# Side-chain requirements of an antibody Fv directed at yeast YLR179C

A binding site made mostly of loops poses a mixed chemical problem. Nonpolar side chains lie among charged groups and exposed backbone, and a binder has to cover the former without leaving the latter buried and unpaired. The site considered here belongs to YLR179C, an uncharacterized protein of Saccharomyces cerevisiae.

Target sequence: MSSAIVAKLNKEDIIKDTVKDLAFEILGELSVSYVDSDDIKLGNPMPMEATQAAPTIKFTPFDKSQLSAEDKLALLMTDPDAPSRTEHKWSEVCHYIITDIPVEYGPGGDIAISGKGVVRNNYIGPGPPKNSGYHRYVFFLCKQPKGADSSTFTKVENIISWGYGTPGAGAYDYIKENNLQLVGANYYMVENTTVDFNYDM

Starting Fv: VH: QVQLVQSGAEVKKPGSSVKVSCKASGYTFSSYYMHWVRQAPGQGLEWIGTINPESGNTAYNQKFQGRATITADKSTSTAYMELSSLRSEDTAVYYCAKDFYGLERGFDHWGQGTLVTVSS VL: QIQLTQSPSSLSASVGDRVTITCSASSSVREMYWYQQKPGKAPKAWIYYAYNRAYGVPSRFSGSGSGTDYTLTISSLQPEDFATYYCQQYHRNPLTFGGGTKVEIK

Here is the predicted structure of the unmutated complex.
């Protein structure tokens, strides 16, 4: 299960482009779902209009012993493909940050991610430029350092390059700078095929 | 590096028409909506309409429907806004504004503005 | 149509003051955008998606809010911040702006 997730992320260049040389271990399944849509399945295309409201996000560990009740989790969402897969001058774009998510299991053995913790950066739905092709929208779940004061985590004050000021900076830099441990990942793809002037979405 | 350069100021008589141009550079013109906004002297901002330069499709503020015509020429990366049946209350600075790159729908770059004065 | 009501319409403040500008929508909007305009100049993108600063916008500017009520805050006013600030909704046609808030030096 872990090896299949890593193999898919590798095949689609998620590891090369966003994880880079971070040490990581996938400890479970990160489920992302939108109203009236199937759960995302590691790189499936999604209609842009279906992704505009914040998704339901859950994490199901392969082995609960890898997380303790004292652990806190962080969720990150990033687009490494801004303005396109071949042009990166605005990459990465920060789409969501939640910190201090408690490890609390529901009846199904999953941890609720969305609706828990502290939202540091509000959800911004995918909005790739028309004629830019598919963008990858990548979710990372991380374990926070034990006892960390999350108020000292990097403040992302601009979504472009996560505010680091260097094209290509993003989730990698945030994870590394704040000593986060990557434990889950998922992604989907969106291209802009919406009808013109769909302001009422 | 994104630039929106508009045509020069115009003085017009009531009942005539004006056509303002907006030449874009520094980005892929057809990939982003272009908006037109006006500002009467000492007043706030008022949206006129929007064009998708790729398709030529337009949307208008109902207030200007029938008087405003927004067009785009992809070969010259230039958008146009024509306002007909001018009245004195149409005296304003007219701006073009580029839609924010596809993550959001705000305006990230504005032209320098074109003053249109309607007087007899 | 969604009307945006900014408050106050103008204010006088001293360098170093904390300034808060509000924008109220007549119905719920998904997000709010803010622009800064100096006399004789085009507006500039300032805040997008309620809290994200445009490139080059100083960290003393912050945005917040949701639904119908949004704010723009300047934590310590600087001489270059004296301008008119407009909120904007991009939720429904017609796109509409607030009436503006003029920030002047006391």
């Amino acid at each position: 299960m872990s090896s299949a997730i890593v193999a898919k992320l590798n095949k689609e260049d998620i590891i090369k482009d966003t994880v880079k040389d971070l040490a990581f271990e996938i400890l479970g399944e990160l489920s992302v779902s939108y109203v009236d849509s199937d759960d995302i399945k590691l790189g499936n295309p999604m209609p842009m209009e279906a992704t505009q409201a914040a998704p339901t996000i859950k994490f199901t560990p392969f082995d609960k012993s890898q997380l303790s009740a004292e652990d806190k989790l962080a969720l990150l969402m990033t687009d490494p493909d801004a303005p396109s897969r071949t042009e990166h001058k605005w990459s990465e774009v920060c789409h969501y940050i939640i910190t201090d998510i408690p490890v609390e299991y529901g009846p199904g053995g999953d941890i609720a991610i969305s609706g828990k913790g502290v939202v540091r950066n509000n959800y911004i739905g995918p909005g790739p430029p028309k004629n830019s092709g598919y963008h990858r929208y990548v979710f990372f779940l991380c374990k926070q350092p034990k006892g960390a004061d999350s108020s000292t985590f990097t403040k992302v004050e601009n979504i472009i390059s996560w505010g680091y000021g260097t094209p290509g900076a993003g989730a990698y830099d945030y994870i590394k700078e704040n000593n986060l441990q990557l434990v889950g990942a998922n992604y989907y793809m969106v291209e802009n095929t919406t009808v013109d002037f769909n302001y009422d979405m | 590096q994104v630039q929106l350069v508009q045509s020069g100021a115009e003085v017009k008589k009531p009942g005539s028409s004006v056509k303002v141009s907006c030449k874009a550079s520094g980005y892929t013109f057809s990939s982003y909506y272009m908006h037109w906004v006006r500002q009467a002297p000492g007043q706030g901002l008022e949206w006129i309409g929007t064009i998708n330069p790729e398709s030529g499709n337009t949307a208008y503020n109902q207030k200007f429907q029938g008087r405003a015509t927004i067009t785009a020429d992809k070969s010259t990366s230039t958008a146009y806004m024509e306002l007909s049946s001018l009245r004195s209350e149409d005296t304003a600075v007219y701006y073009c504004a580029k839609d924010f790159y596809g993550l959001e729908r705000g305006f990230d770059h504005w032209g320098q503005g074109t003053l249109v004065t309607v007087s007899s | 149509q969604i009307q945006l009501t900014q408050s106050p319409s103008s204010l006088s403040a001293s360098v170093g003051d904390r300034v808060t500008i509000t924008c109220s929508a007549s119905s719920s909007v998904r997000e709010m955008y803010w622009y800064q305009q100096k006399p004789g100049k085009a507006p500039k993108a300032w805040i997008y998606y309620a809290y994200n600063r445009a490139y080059g916008v100083p960290s003393r500017f912050s945005g917040s809010g949701s639904g119908t009520d949004y704010t723009l805050t300047i934590s310590s006013l600087q001489p270059e911040d004296f301008a008119t600030y407009y909120c904007q909704q991009y939720h429904r046609n017609p796109l509409t702006f607030g009436g503006g808030t003029k920030v002047e030096i006391k």

All structures and outcomes below reflect computational predictions, and none was measured in a laboratory. Binder residues carry the prefix H: (heavy chain) or L: (light chain), target residues have no prefix, and numbering is sequential along each chain. Each mutant was built on, and compared with, the working design, meaning the best design up to that point.

## The CDR-L2 region, CDR-H2 and CDR-L3

The L:Y55->W mutant was compared with the starting design, and its predicted binding was about equivalent. The substitution enlarged an aromatic side chain in CDR-L2. Neither Fv could be placed reliably on the target, so there were no contacts to interpret, and the tyrosine was kept.

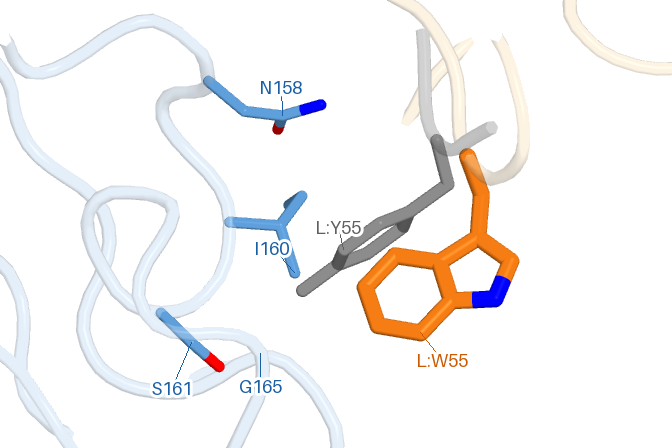
Close-up of L:Y55->W, with the old side chain in gray, the new one in orange and target N158, I160, S161 and G165 in blue. These views use one predicted model apiece and draw its polar contacts as dashes; the text counts only contacts that most of the models share.

For H:N52->K + L:R92->N, predicted binding deteriorated. The pair added a positive charge to CDR-H2 and removed one from CDR-L3. The binding geometry remained uncertain, and the loss could not be assigned to either substitution.

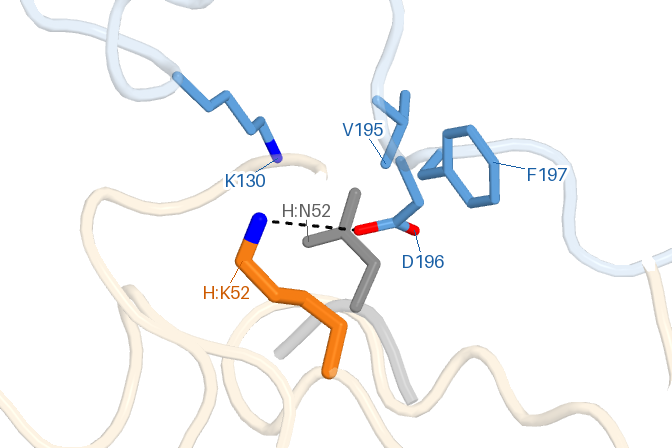
H:N52->K with target K130, V195, D196 and F197.

After H:E54->N + H:N57->L, the binder showed a loss in computed affinity. CDR-H2 gave up an acid at one position and exchanged an amide for a hydrocarbon at the other. Without a dependable model of either complex, the cause was unresolved, and the starting Fv remained the working design.

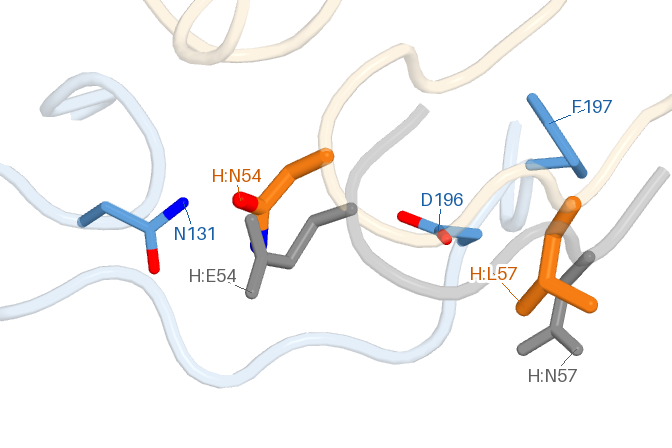
H:E54->N + H:N57->L, shown with target N131, D196 and F197.

With H:E54->D + L:N93->Y engineered in, the Fv was predicted to be a tighter partner. It also took up a defined position on the target, which its parent had lacked. In CDR-L3, L:Y93 lay against target F197 and Y199, while the shortened acid H:D54 in CDR-H2 just reached N131. Packing among aromatic rings offered a plausible anchor, although neither substitution was tested alone. Both were carried forward.

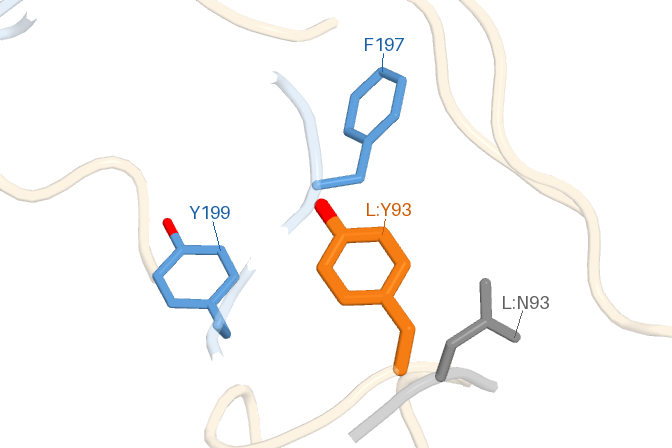
Close-up of L:N93->Y and target F197 and Y199.

## The surroundings of target F197 and the light-chain flank

The H:T50->I mutant was judged to have weaker predicted binding than the working design. H:T50, in CDR-H2, had rested against target F197, whereas the isoleucine variant had no reliable placement. A more hydrophobic residue might seem suited to a phenyl ring, but the result suggested that there was little room for the extra bulk.

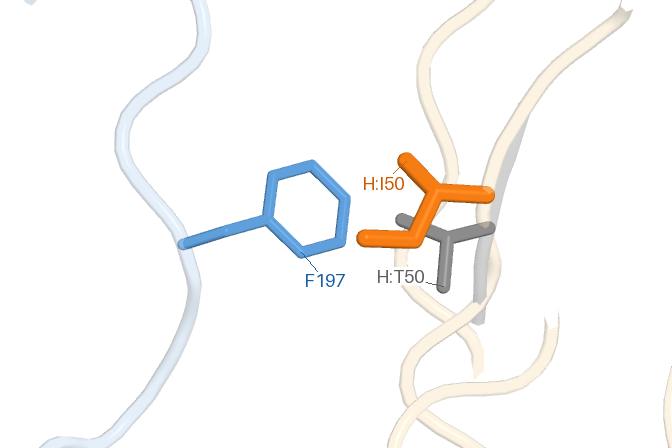
The H:T50->I substitution and target F197.

For L:R92->Q, modelled binding deteriorated sharply. The CDR-L3 arginine had made only glancing contact with target D200, and with glutamine the complex was no longer well defined. Loss of attraction to the acid may have contributed, but so marginal a contact did not explain the size of the effect. The arginine was retained.

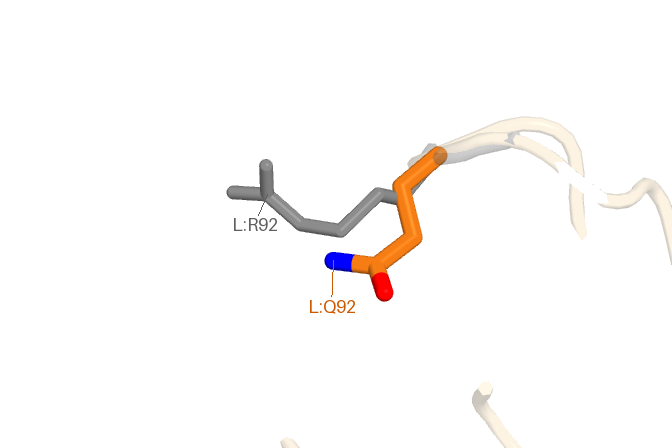
L:R92->Q, with the parent Fv superposed on the mutant and no target residue near enough to draw.

After H:T50->H + L:Y48->H, the binder showed a large loss in predicted affinity. In the working design, H:T50 met F197, and the framework residue L:Y48 formed a hydrogen bond with target N158 and leaned on I159. The double mutant could not be positioned with confidence. Crowding near F197, removal of the tyrosine contacts or both could have been responsible, and neither histidine was kept.

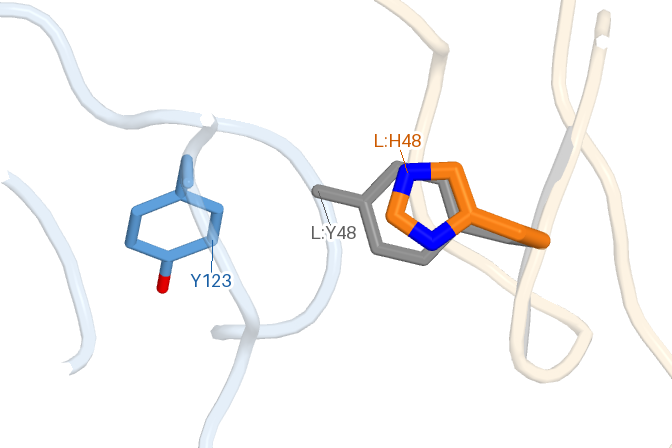
L:Y48->H and target Y123, with the parent Fv overlaid on the mutant.

Carrying H:S30->T + H:T50->A, the Fv was expected to be a tighter partner for the target. In CDR-H1, H:S30 had only brushed target N131, whereas H:T30 made a hydrogen bond to it through the binder's backbone. Any effect of the added methyl group on that bond was presumably indirect. H:A50 kept the contact with F197, perhaps giving the ring more room. The contributions could not be separated, and both substitutions entered the working design.

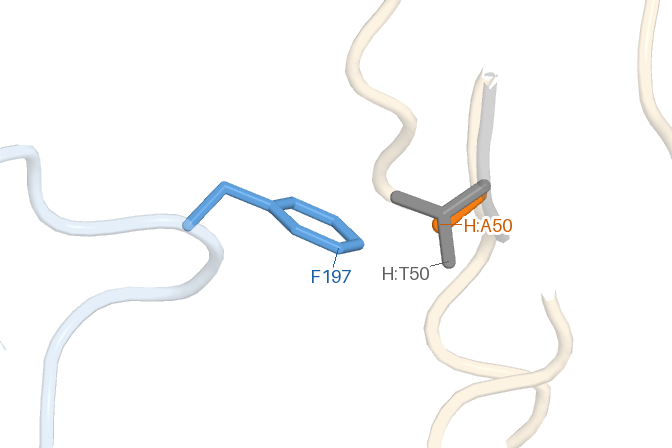
Close-up of H:T50->A with target F197.

The H:A59->F mutant was judged far worse in predicted binding. H:A59 was a second small CDR-H2 residue in contact with target F197, and its replacement left the orientation of the Fv uncertain. The added ring probably competed for the space occupied by the target's own ring. Alanine was retained.

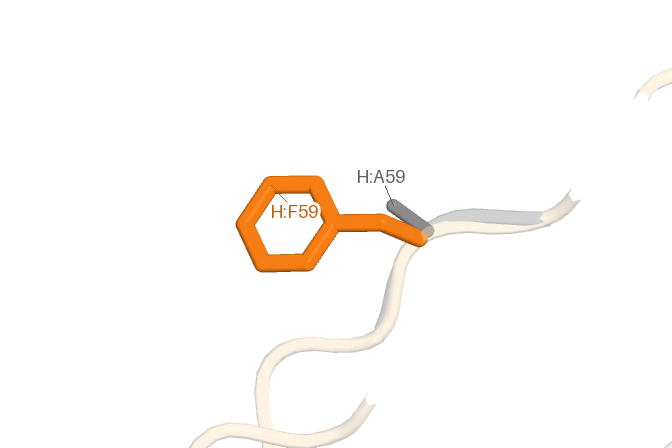
H:A59->F, with the parent Fv aligned onto the mutant and no target residue within drawing range.

## The light chain along target N121 to G125

For L:N52->R, predicted binding deteriorated. The CDR-L2 asparagine had lightly touched target I124, E157, N158 and I159. Arginine lay against N121, I124 and I159 and formed a hydrogen bond to the backbone of N122. Elsewhere, L:Y90 and L:Y93 gained hydrogen bonds to Y199, while H:R105 lost one to Q52. These apparently richer contacts did not account for the outcome, although confining a flexible, charged side chain beside isoleucines may have carried a cost. The asparagine stayed.

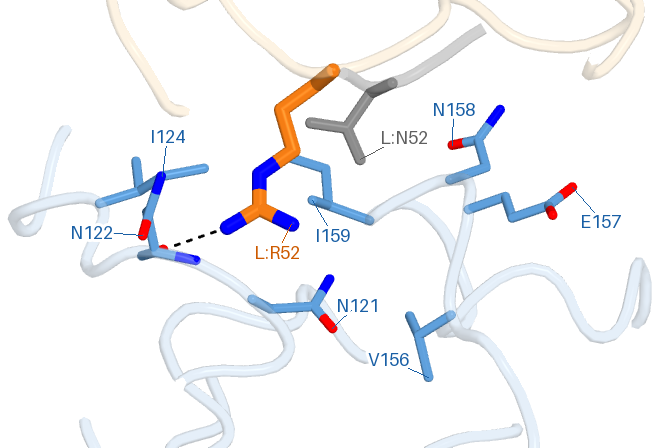
L:N52->R with target N121, N122, I124 and V156 to I159.

After L:E31->Y, the binder showed a large gain in computed affinity. The CDR-L1 glutamate had made no persistent contact with the target, whereas tyrosine formed a hydrogen bond to the backbone of G125. The heavy-chain contacts shifted as well. H:Y32 came to rest on W90, and H:Y101 left W90, gaining contact with G127 and a hydrogen bond to D79. A backbone hydrogen bond between H:L103 and G127 was lost, as was a bond from H:E104 to N192. The longer reach of tyrosine, perhaps aided by removal of an unpartnered charge, appeared to seat the Fv more favorably. The substitution was carried forward.

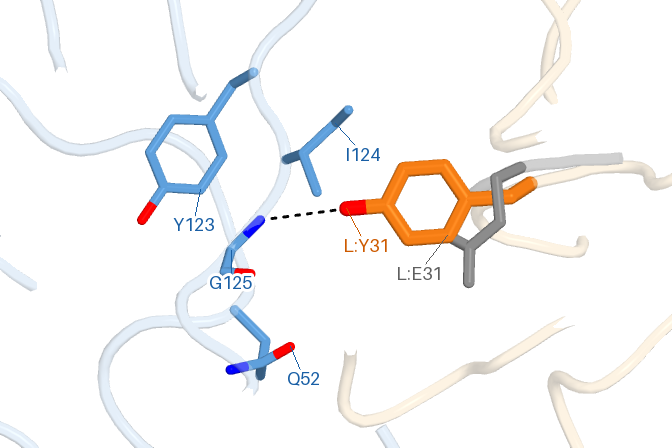
L:E31->Y, shown with target Q52, Y123, I124 and G125.

## CDR-H3 and the base of CDR-H2

With H:Y101->D introduced, the Fv was predicted to be an essentially unchanged partner. This CDR-H3 tyrosine had formed hydrogen bonds with target D79, H95 and Y137 and had nestled among V93, H95, G127, P128 and P129. Aspartate instead contacted W90. The contacts of H:Y32 with W90 and H:L103 with M48 disappeared, along with the backbone hydrogen bond between H:G102 and G127. In exchange, H:Y33 met Y199, and H:E104 lay against P129 and bonded to the backbone of K130. This rearrangement may have offset the losses. With no advantage predicted, the working design kept its tyrosine.

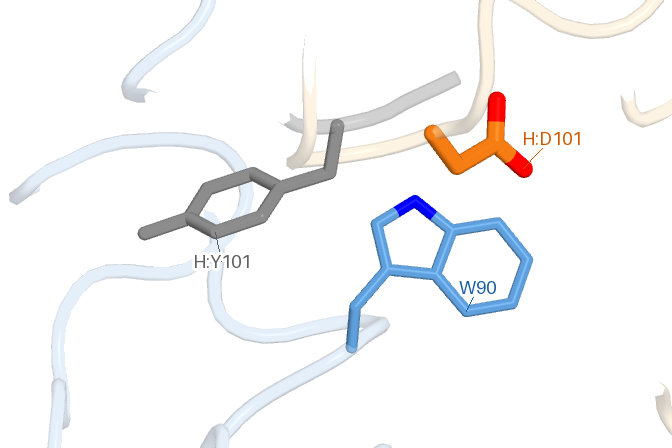
H:Y101->D and target W90, with the parent Fv superposed on the mutant.

The H:A50->D mutant was judged much worse in modelled binding. Alanine had offered target F197 a methyl group, and with aspartate no dependable complex was obtained. A carboxylate is costly to remove from water, and a phenyl ring would probably have offered little compensation.

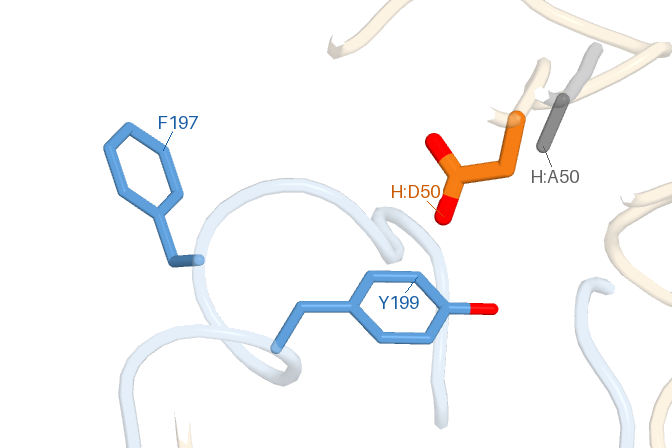
Close-up of H:A50->D with target F197 and Y199.

For H:A50->F, predicted binding deteriorated severely. The alanine contact with F197 again gave way to an uncertain binding geometry. Since phenylalanine is nonpolar, size was the likelier cause, consistent with the isoleucine and histidine-containing mutants at this position. H:A50 was retained.

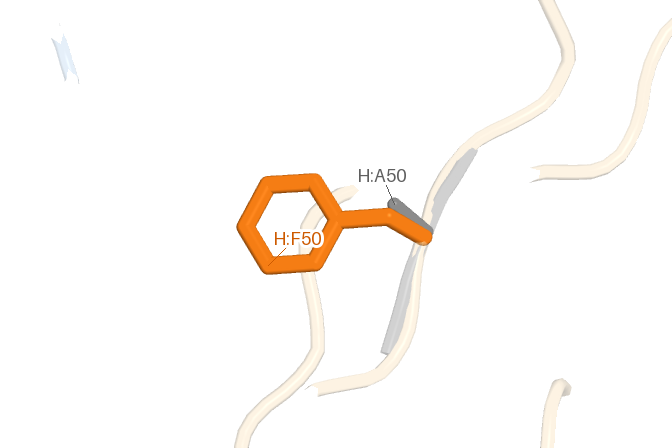
H:A50->F, with the parent Fv overlaid on the mutant and no target residue close enough to appear.

## The resulting interface

The best design overall was the one obtained with L:E31->Y. It differed from the start by H:S30->T + H:T50->A + H:E54->D + L:E31->Y + L:N93->Y. Its predicted binding was far better than that of the starting Fv, although the interface was modelled with only moderate confidence.

Final Fv: VH: QVQLVQSGAEVKKPGSSVKVSCKASGYTFTSYYMHWVRQAPGQGLEWIGAINPDSGNTAYNQKFQGRATITADKSTSTAYMELSSLRSEDTAVYYCAKDFYGLERGFDHWGQGTLVTVSS VL: QIQLTQSPSSLSASVGDRVTITCSASSSVRYMYWYQQKPGKAPKAWIYYAYNRAYGVPSRFSGSGSGTDYTLTISSLQPEDFATYYCQQYHRYPLTFGGGTKVEIK

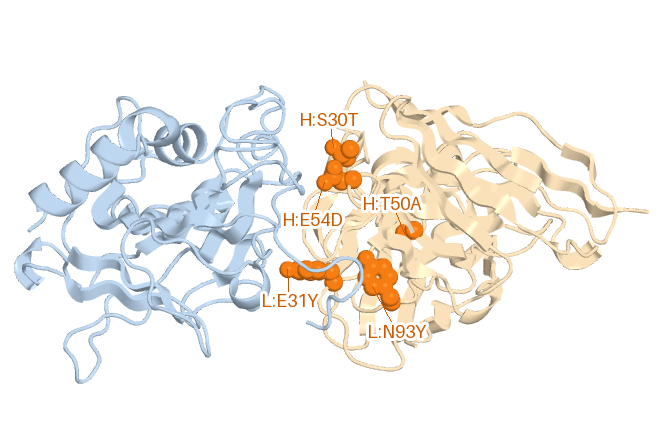
The whole final complex, with the target in pale blue, the Fv in pale orange and the side chains that differ from the start as orange spheres.

The predictions favor a binder that makes room for target F197 and surrounds it with a mixture of small and aromatic side chains. H:A50 and H:A59 provided the small ones, and H:Y33 and L:Y93 the rings. Bulk or negative charge at H:50 and a large ring at H:59 are best avoided. Beside this cluster, the model placed polar partners for polar groups: H:Y33, H:N52, H:S55 and H:N57 formed hydrogen bonds with D196, and H:D54 and the backbone of H:T30 did so with N131. Their individual contributions were not isolated.

On the light chain, the predictions favor tyrosine over glutamate at L:31, where it reached the backbone of G125. They also favor arginine at L:92, which formed a salt bridge with D200 in the final model, but disfavor it at L:52. H:Y101 was extensively engaged yet could be exchanged for aspartate at little predicted cost, so an abundance of contacts was an unreliable guide. The clearest predicted preferences are for small, uncharged residues against F197, a tyrosine within reach of G125 and an arginine near D200.